User: The target is a DUF4326 domain-containing protein from Actinomycetes, possibly just one domain of it.

Target sequence: MSNERAASTVRAGGPRRVQLHRTRGWRKPPGVVVVARPSRWGNPFRLSGPDRVVDTLGDEPVVITCSRGASRATAVAMFRAALRDGELPFDGATVVAELSGHDLACWCPLLDADGAPVPCHADVLLEVANAGRPR

Starting minibinder: DIRRLGRSVIRFLRENPDNPEAIAERIARFREEALRELAASTSSAPFAEVARRLLRQARREPNPEVREALQEALRELIAAMSERGFPVEVRPLQ

Backbone model:
Amino acid sequence: MSNERAASTVRAGGPRRVQLHRTRGWRKPPGVVVVARPSRWGNPFRLSGPDRVVDTLGDEPVVITCSRGASRATAVAMFRAALRDGELPFDGATVVAELSGHDLACWCPLLDADGAPVPCHADVLLEVANAGRPR
Amino acid sequence: DIRRLGRSVIRFLRENPDNPEAIAERIARFREEALRELAASTSSAPFAEVARRLLRQARREPNPEVREALQEALRELIAAMSERGFPVEVRPLQ
């Protein structure tokens, strides 16, 4: 039997997203993996304002203009699709092997000014990394 | 499932480069499929994803007939999205 009491399977709700901060005194908790750019896990679908995403995969960048306020959801959807379709420099098996059981850190806020969840590619990585775990 | 429909139209256009009537019919059908999927959707994100794929495939396509067909399919998808209140535009970085 693995060390379940010391493992993240005892944590309420399982692995979660952590927001990175640059404020004085803040430190990244131990065991948290940074998935923001420039790490290998970073989202290549970069936000360029509330209505614009720049797809930086490969040598041929693409600009996607969308409805105002939709750029973040669009960038996350594109990340999910790119992972599913093998367009990223890593696959789902690698995500499981390296990220399962870890909290994942990115700069994206957890909530917006209205208290609504802010989507992030880290949510996709958490989902894929932990899909086979109990809880 | 607009992602599957997008893959299907790309495959068809590549497999039928010398048949302009079949190309036009498939693109017209793709527009109708997109409108039906948009009517059942609360999010434009998967459709923008397919638009990105069409553009990238067209940019990489060496056959000018297939490239033009992919660009037309892209224009029809964007028109369908606009018709349903999800205006989107996809273009190469300038």

Expert: All structures and binding outcomes here are computational predictions, not measurements.

User: Could Arg3→Asn and Ala45→Asp strengthen the binder's hold on the target?

Expert: No, they are predicted to weaken it. The edits remove a positive charge from the binder's first helix and add a negative one to its third. Neither design has a reliable pose, so contacts cannot explain the drop. The starting design stays as the template.

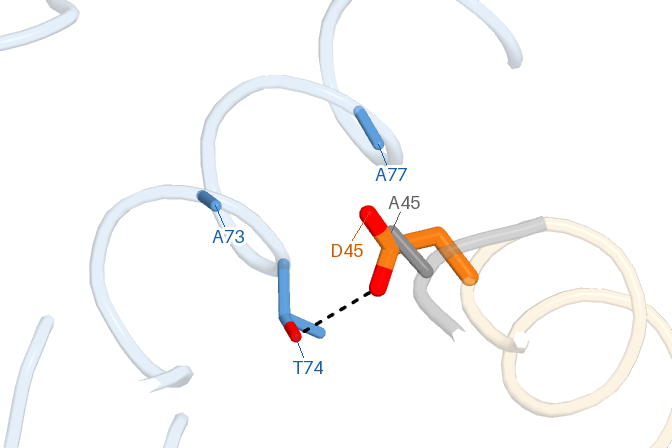
Ala45→Asp near target Ala73, Thr74 and Ala77, with the old side chain gray, the new one orange and target residues blue. In every panel, a dashed line is a polar contact in that particular model; some don't hold up in repeat predictions, and the text doesn't count them.

User: Which direction does affinity move with Arg60→Lys, Phe86→Leu and Pro92→Lys?

Expert: Downward, in the prediction. These alter the third helix, a loop and the binder's strand, but the candidate's placement remains too uncertain to say why it suffers.

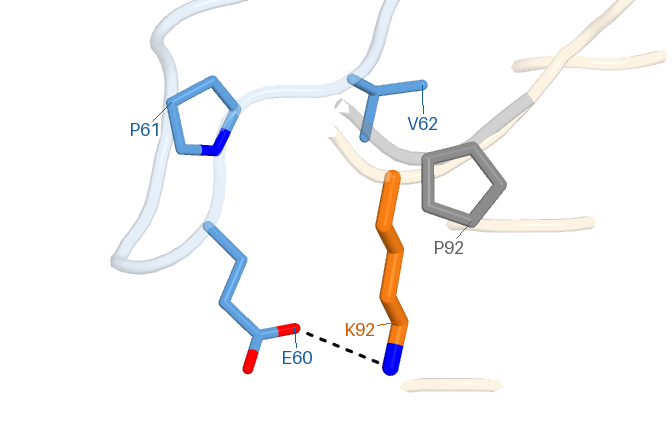
Pro92→Lys beside target Glu60, Pro61 and Val62.

User: I'm thinking about Arg7→Ala. Worth it?

Expert: Not for binding; no change is expected. The short alanine in the first helix finds no lasting partner on the target, and the template stays.

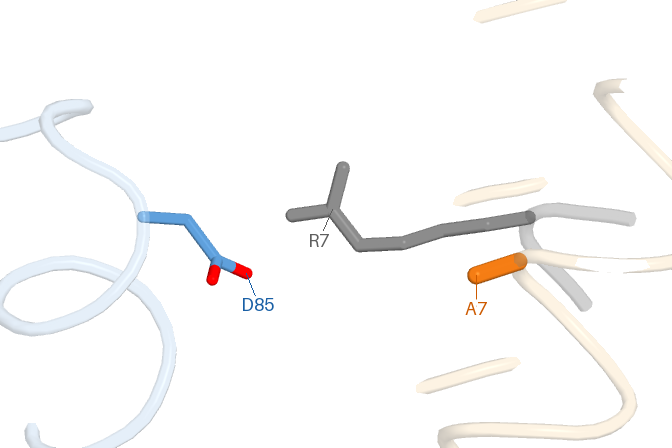
Arg7→Ala with target Asp85.

User: Do Arg52→Phe, Glu89→Leu and Val90→Leu hurt binding?

Expert: Yes, predicted binding falls. Two charged side chains become hydrophobic and a strand residue grows, yet no dependable pose emerges to show which edit matters.

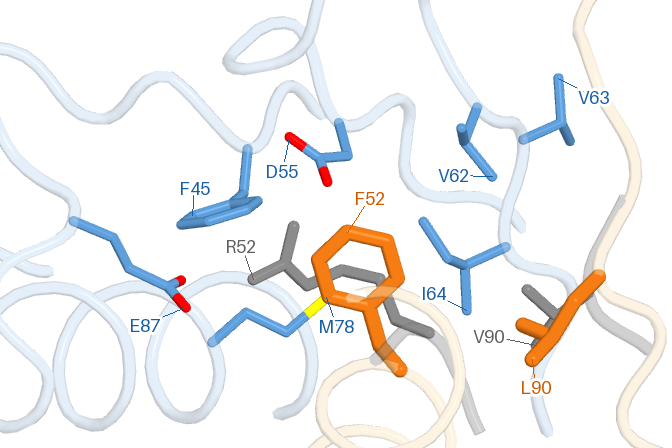
Arg52→Phe and Val90→Leu among target Phe45, Asp55, Val62, Ile64, Met78 and Glu87.

User: Could Ala48→Tyr boost binding?

Expert: Yes, a boost is predicted. Where the alanine design has no settled position, the tyrosine reaches from the third helix to rest against target Ile64, Cys66 and Thr74, and hydrogen-bonds to both the backbone and side chain of target Ser67. A broad ring with a polar tip seems to suit this largely nonpolar patch edged by a serine. This candidate becomes the template.

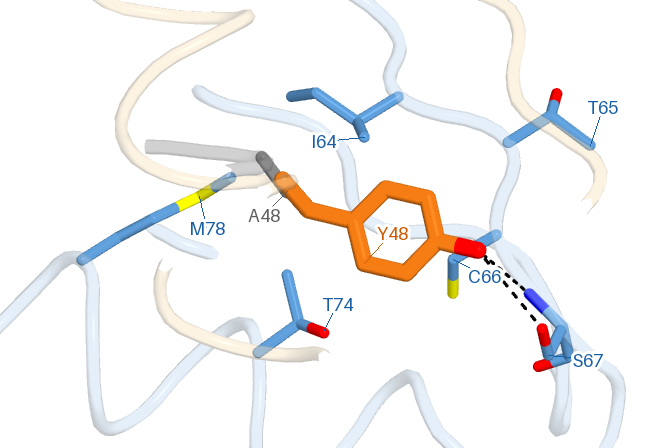
Ala48→Tyr with target Ile64, Cys66, Ser67 and Thr74.

User: Which way does affinity go with Pro87→Lys?

Expert: Sharply upward, by prediction. In the loop before the binder's strand, the proline leans on target Ser67. The lysine instead lies against target Thr65 and hydrogen-bonds to Ser67 through its own backbone. Proline has no amide hydrogen and restricts the chain, so removing it may let the loop fit better. Binder Glu49 and Arg52 lose contact with target Met78 and Ile64, respectively, but the edit is kept.

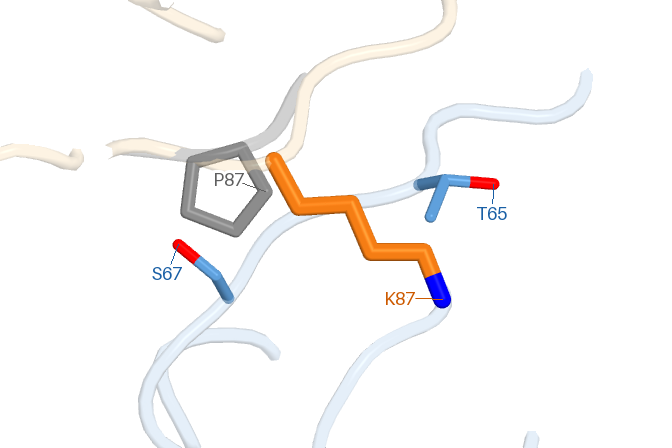
Pro87→Lys beside target Thr65 and Ser67.

User: Are Ala45→His and Phe86→Asp worth making?

Expert: Probably not; binding is predicted to fall. The bulkier histidine trades alanine's contact with target Ala73 for Ala77, while keeping Thr74. Binder position 86 stops resting on target Arg68 and hydrogen-bonds to Ser67. Meanwhile, binder Tyr48 loses its bonds to that serine and its contact with target Thr74. The aspartate may compete with the tyrosine, though neither edit is tested alone.

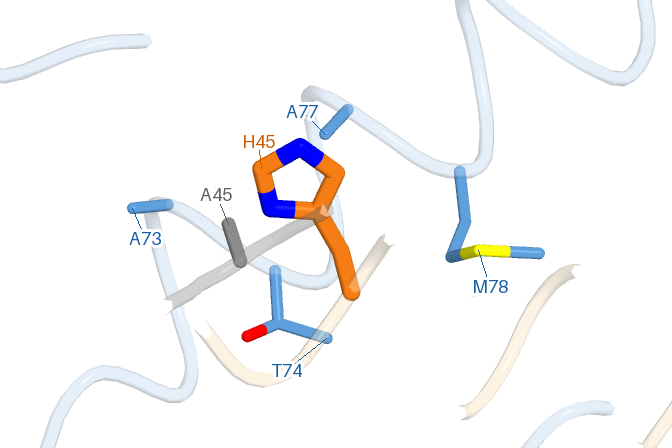
Ala45→His near target Ala73, Thr74 and Ala77.

User: Does Glu49→Ser hurt binding?

Expert: Yes, predicted binding drops heavily. The glutamate in the third helix lies against target Ala81, which serine only grazes. Binder Tyr48 also loses its hydrogen bonds to target Ser67, and binder Val90 leaves target Ile64. The longer side chain probably helps seat the helix, so shortening it disturbs contacts well beyond its own.

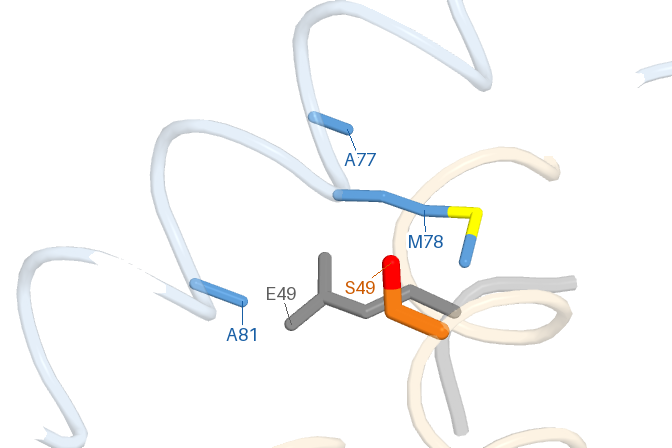
Glu49→Ser facing target Ala77, Met78 and Ala81.

User: Could Arg3→Pro and Ile23→Arg tighten binding?

Expert: Yes, a large gain is predicted. Arg3 only brushes target Ala77, the proline has no persistent contact, and position 23 in the second helix has none before or after. Elsewhere, binder Glu49 regains target Met78 and binder Arg52 regains target Ile64. The effect may be indirect, through how the helices settle, and cannot be assigned to either edit. Both enter the template.

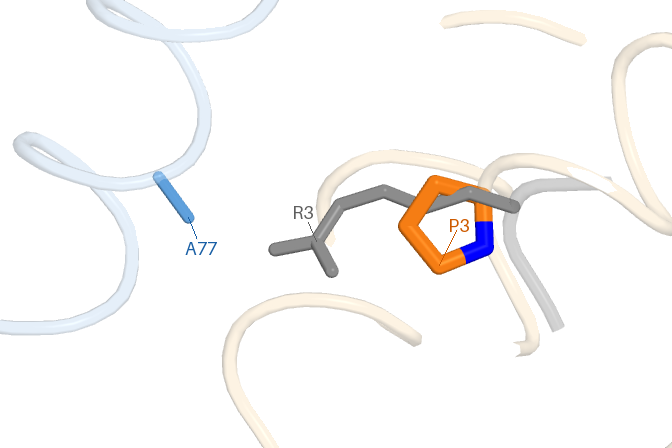
Arg3→Pro near target Ala77.

User: Where does affinity move with Arg4→Asp, Ile78→Met and Phe86→Trp?

Expert: Upward, in the model. Unlike the arginine it replaces, Asp4 forms a salt bridge with target Arg84. Binder Asp1 does too, while binder Arg7 settles against that arginine and pairs with target Asp85. An unfavorable approach between binder Arg53 and target Arg84 also disappears.

Binder position 78 stays off the interface. Trp86 gives up phenylalanine's contact with target Arg68 and just skims Ser67, and the loop loses some backbone hydrogen bonds. Better charge matching is a plausible cause of the gain, but the edits come together, and all three are carried forward.

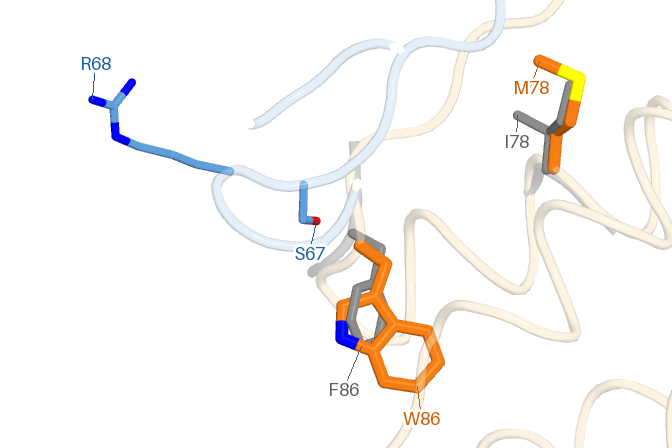
Phe86→Trp and Ile78→Met, with target Ser67 and Arg68.

User: What about Arg7→Val with Arg60→Ser? Worth it?

Expert: Not for binding, which is expected to stay level. Valine loses the salt bridge to target Asp85 and the contact with target Arg84, but also removes a positive charge from beside that arginine, so the effects may cancel. Binder position 60 engages nothing steadily either way. The template stands.

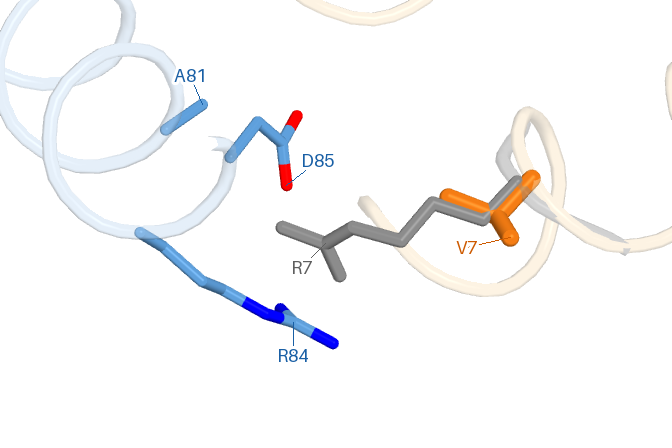
Arg7→Val near target Ala81, Arg84 and Asp85.

User: Does Glu89→Gly weaken binding?

Expert: No, predicted binding is essentially unchanged. This strand residue pairs with target Thr65 backbone to backbone, which glycine can also do. Binder Val90 loses target Ile64, and binder Arg56 loses a hydrogen bond to target Glu60, at no evident cost. The template keeps its glutamate.

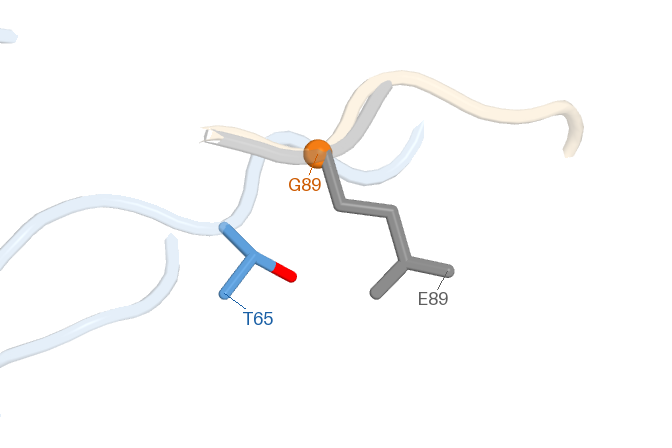
Glu89→Gly beside target Thr65.

User: Could Arg56→Gly, Arg59→Glu and Lys87→Arg improve binding?

Expert: No, they are predicted to reduce it. Binder Arg56 forms a salt bridge with target Asp55, hydrogen-bonds to the backbone of target Asp55, Leu57 and Glu60, and rests on target Val62. Glycine does none of this. Reversing the charge at binder position 59 breaks its salt bridge to target Glu60, leaving a glancing touch on Val62.

Binder Arg87 keeps the lysine's contacts and adds a salt bridge to target Asp51, while binder Arg91 loses its packing against target Val63. Stripping positive charge from beside an acidic stretch probably outweighs the new bridge.

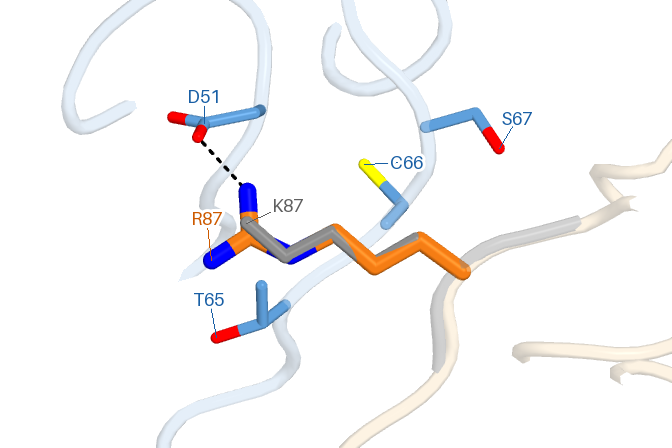
Lys87→Arg with target Asp51, Thr65, Cys66 and Ser67.

User: Which direction does affinity take with Asp18→Gly, Ala45→Pro and Glu89→Gly?

Expert: Neither; it is predicted to stay put. Binder loop position 18 remains off the interface, the compact proline sits on target Ala73 and Thr74 as alanine does, and Gly89 preserves the backbone pairing with target Thr65. Binder Asp1 loses its bridge to target Arg84, apparently harmlessly. None of these edits is kept.

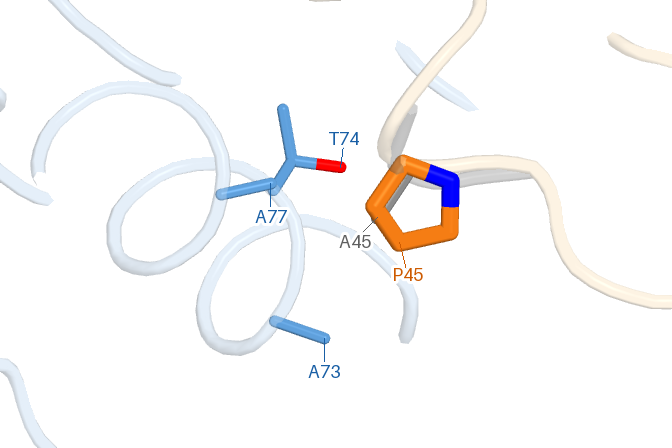
Ala45→Pro against target Ala73, Thr74 and Ala77.

User: Is Leu93→Gln worth a try?

Expert: Not for binding; no change is predicted. Both residues, near the binder's end, pair with the backbone of target Pro61 and lie against Pro61 and Val63. Glutamine's methylene groups seem to supply enough nonpolar surface. The leucine stays.

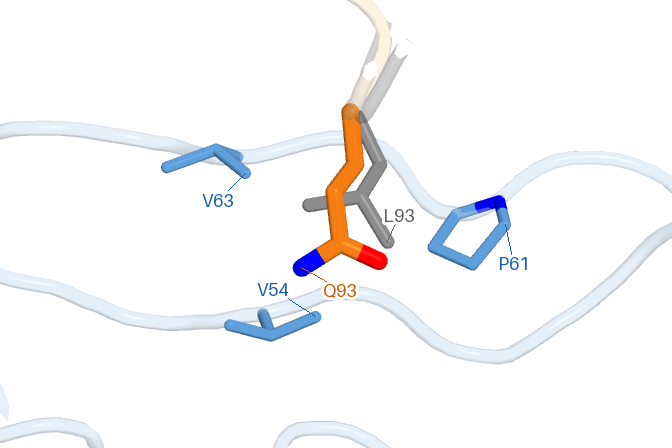
Leu93→Gln near target Val54, Pro61 and Val63.

User: Do Asp4→Trp, Tyr48→Leu and Glu89→Thr harm binding?

Expert: Yes, modelled binding falls. Tryptophan forfeits the salt bridge to target Arg84, and binder Arg53 again comes close to that like charge. Leucine still covers target Ile64, Cys66 and Thr74, but has no hydroxyl for Ser67. Threonine keeps the backbone pairing with target Thr65 and adds a hydrogen bond to it. Binder Arg7, Arg52 and Lys87 also lose packing. The missing polar bonds may matter most, though the blame cannot be divided.

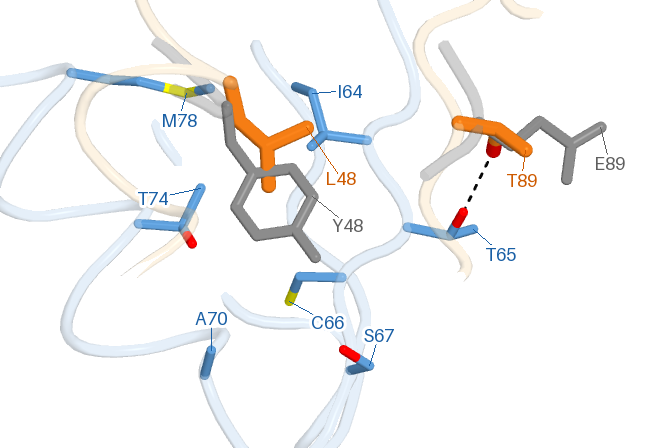
Tyr48→Leu and Glu89→Thr with target Ile64, Thr65, Cys66, Ser67 and Thr74.

User: Could Val90→Ile boost binding?

Expert: No, predicted binding stays level. Both branched side chains suit a strand and rest on target Ile64, and the extra carbon finds no new partner. The template retains valine.

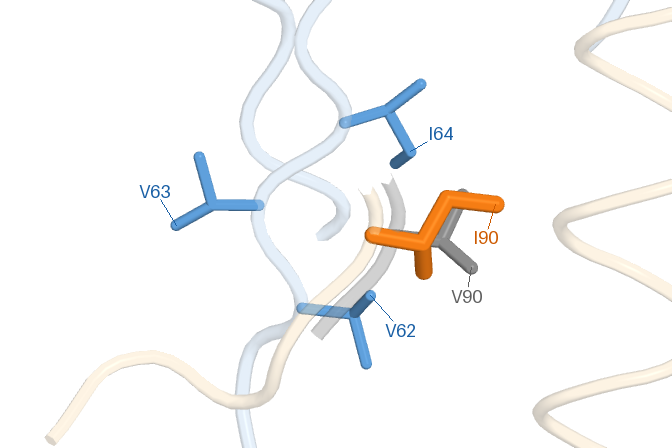
Val90→Ile beside target Val62, Val63 and Ile64.

User: How does affinity move with Ala45→Glu, Tyr48→Leu and Arg60→Met?

Expert: Downward, the prediction says. Glutamate keeps alanine's contacts with target Ala73 and Thr74, and binder position 60 remains unengaged. Leucine holds target Ile64 and Cys66 but loses Thr74 and the bonds to Ser67.

Binder Val88 gains target Cys66, but binder Arg52 and Lys87 lose packing, Asp1 loses its salt bridge, and Glu49 nears the similarly charged target Glu87. Both Leu48 candidates fare worse, which suggests the tyrosine matters, although each carries other edits.

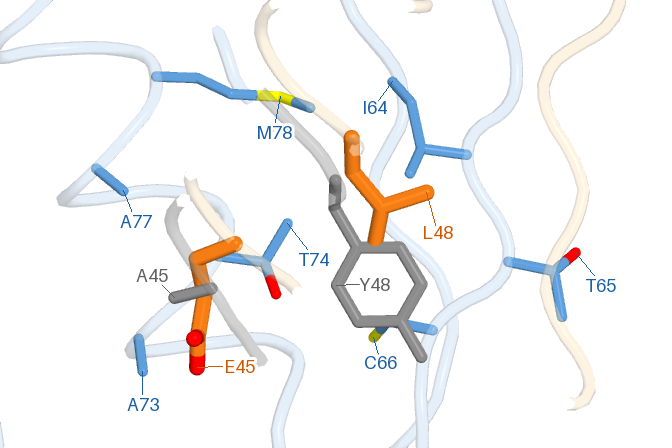
Tyr48→Leu and Ala45→Glu with target Ile64, Cys66, Ala73 and Thr74.

User: I'm considering Leu55→Gly. Worth it?

Expert: Not for binding; no change is expected. The third helix loses leucine's contact with target Val62, but binder Arg59 moves onto that residue, and binder Glu49 picks up target Ala77. Binder Arg56 trades its salt bridge to target Asp55 for one to target Glu87, shedding some hydrogen bonds. These shifts seem to compensate, and the template keeps the leucine.

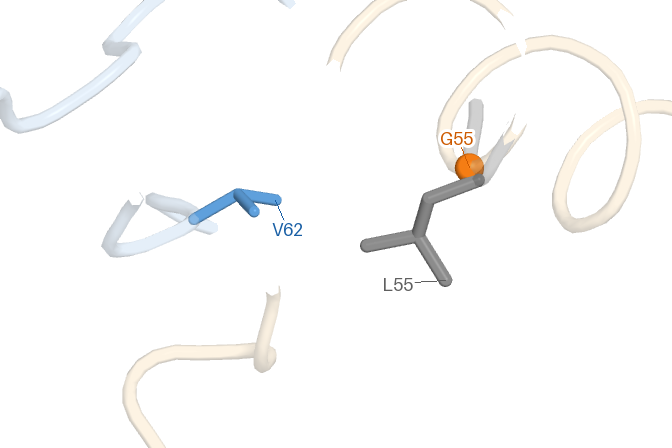
Leu55→Gly with target Val62.

User: Which design comes out best, and what does this target want?

Expert: The best carries Arg3→Pro, Arg4→Asp, Ile23→Arg, Ala48→Tyr, Ile78→Met, Phe86→Trp and Pro87→Lys. It is predicted to bind far better than the start, with a confidently modelled interface.

Its sequence: DIPDLGRSVIRFLRENPDNPEARAERIARFREEALRELAASTSSAPFYEVARRLLRQARREPNPEVREALQEALRELMAAMSERGWKVEVRPLQ

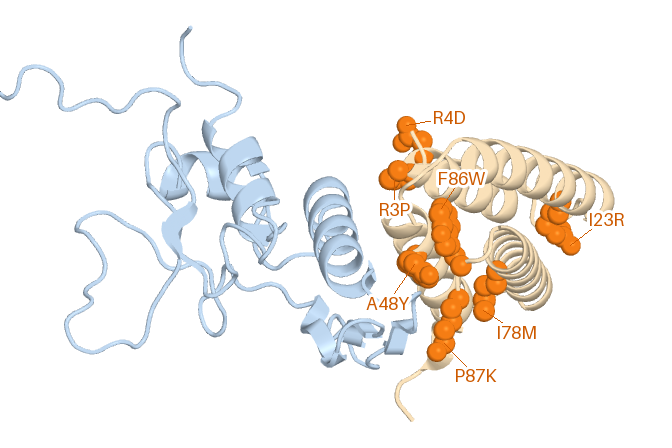
The whole complex, with the target pale blue, the binder pale orange and side chains that differ from the start as orange spheres.

The predictions favor an interface built on the binder's third helix and its strand. The helix needs tyrosine at 48, covering target Ile64, Cys66 and Thr74 while bonding to Ser67, and the reach of glutamate at 49, against target Met78 and Ala81. Compact alanine or proline fits at 45. Binder arginines at 52, 53, 56 and 59 complement the target's acidic Asp55, Glu60, Asp85 and Glu87, with Arg52 also lying against target Phe45, Ile64 and Met78. Aspartates at binder positions 1 and 4 meet target Arg84, though the first bridge appears dispensable.

Lysine is strongly favored over proline at binder position 87. Beyond it, binder residues 89, 91 and 93 pair with the backbone of target Thr65, Val63 and Pro61. The side chains at 89 and 93 tolerate change, and valine or isoleucine serves at 90.

The predictions argue most clearly against shortening binder Glu49 to serine. Less certainly, because they come with other edits, they disfavor replacing Tyr48 with leucine, putting aspartate at 86, and removing the positive charges at 56 and 59 together.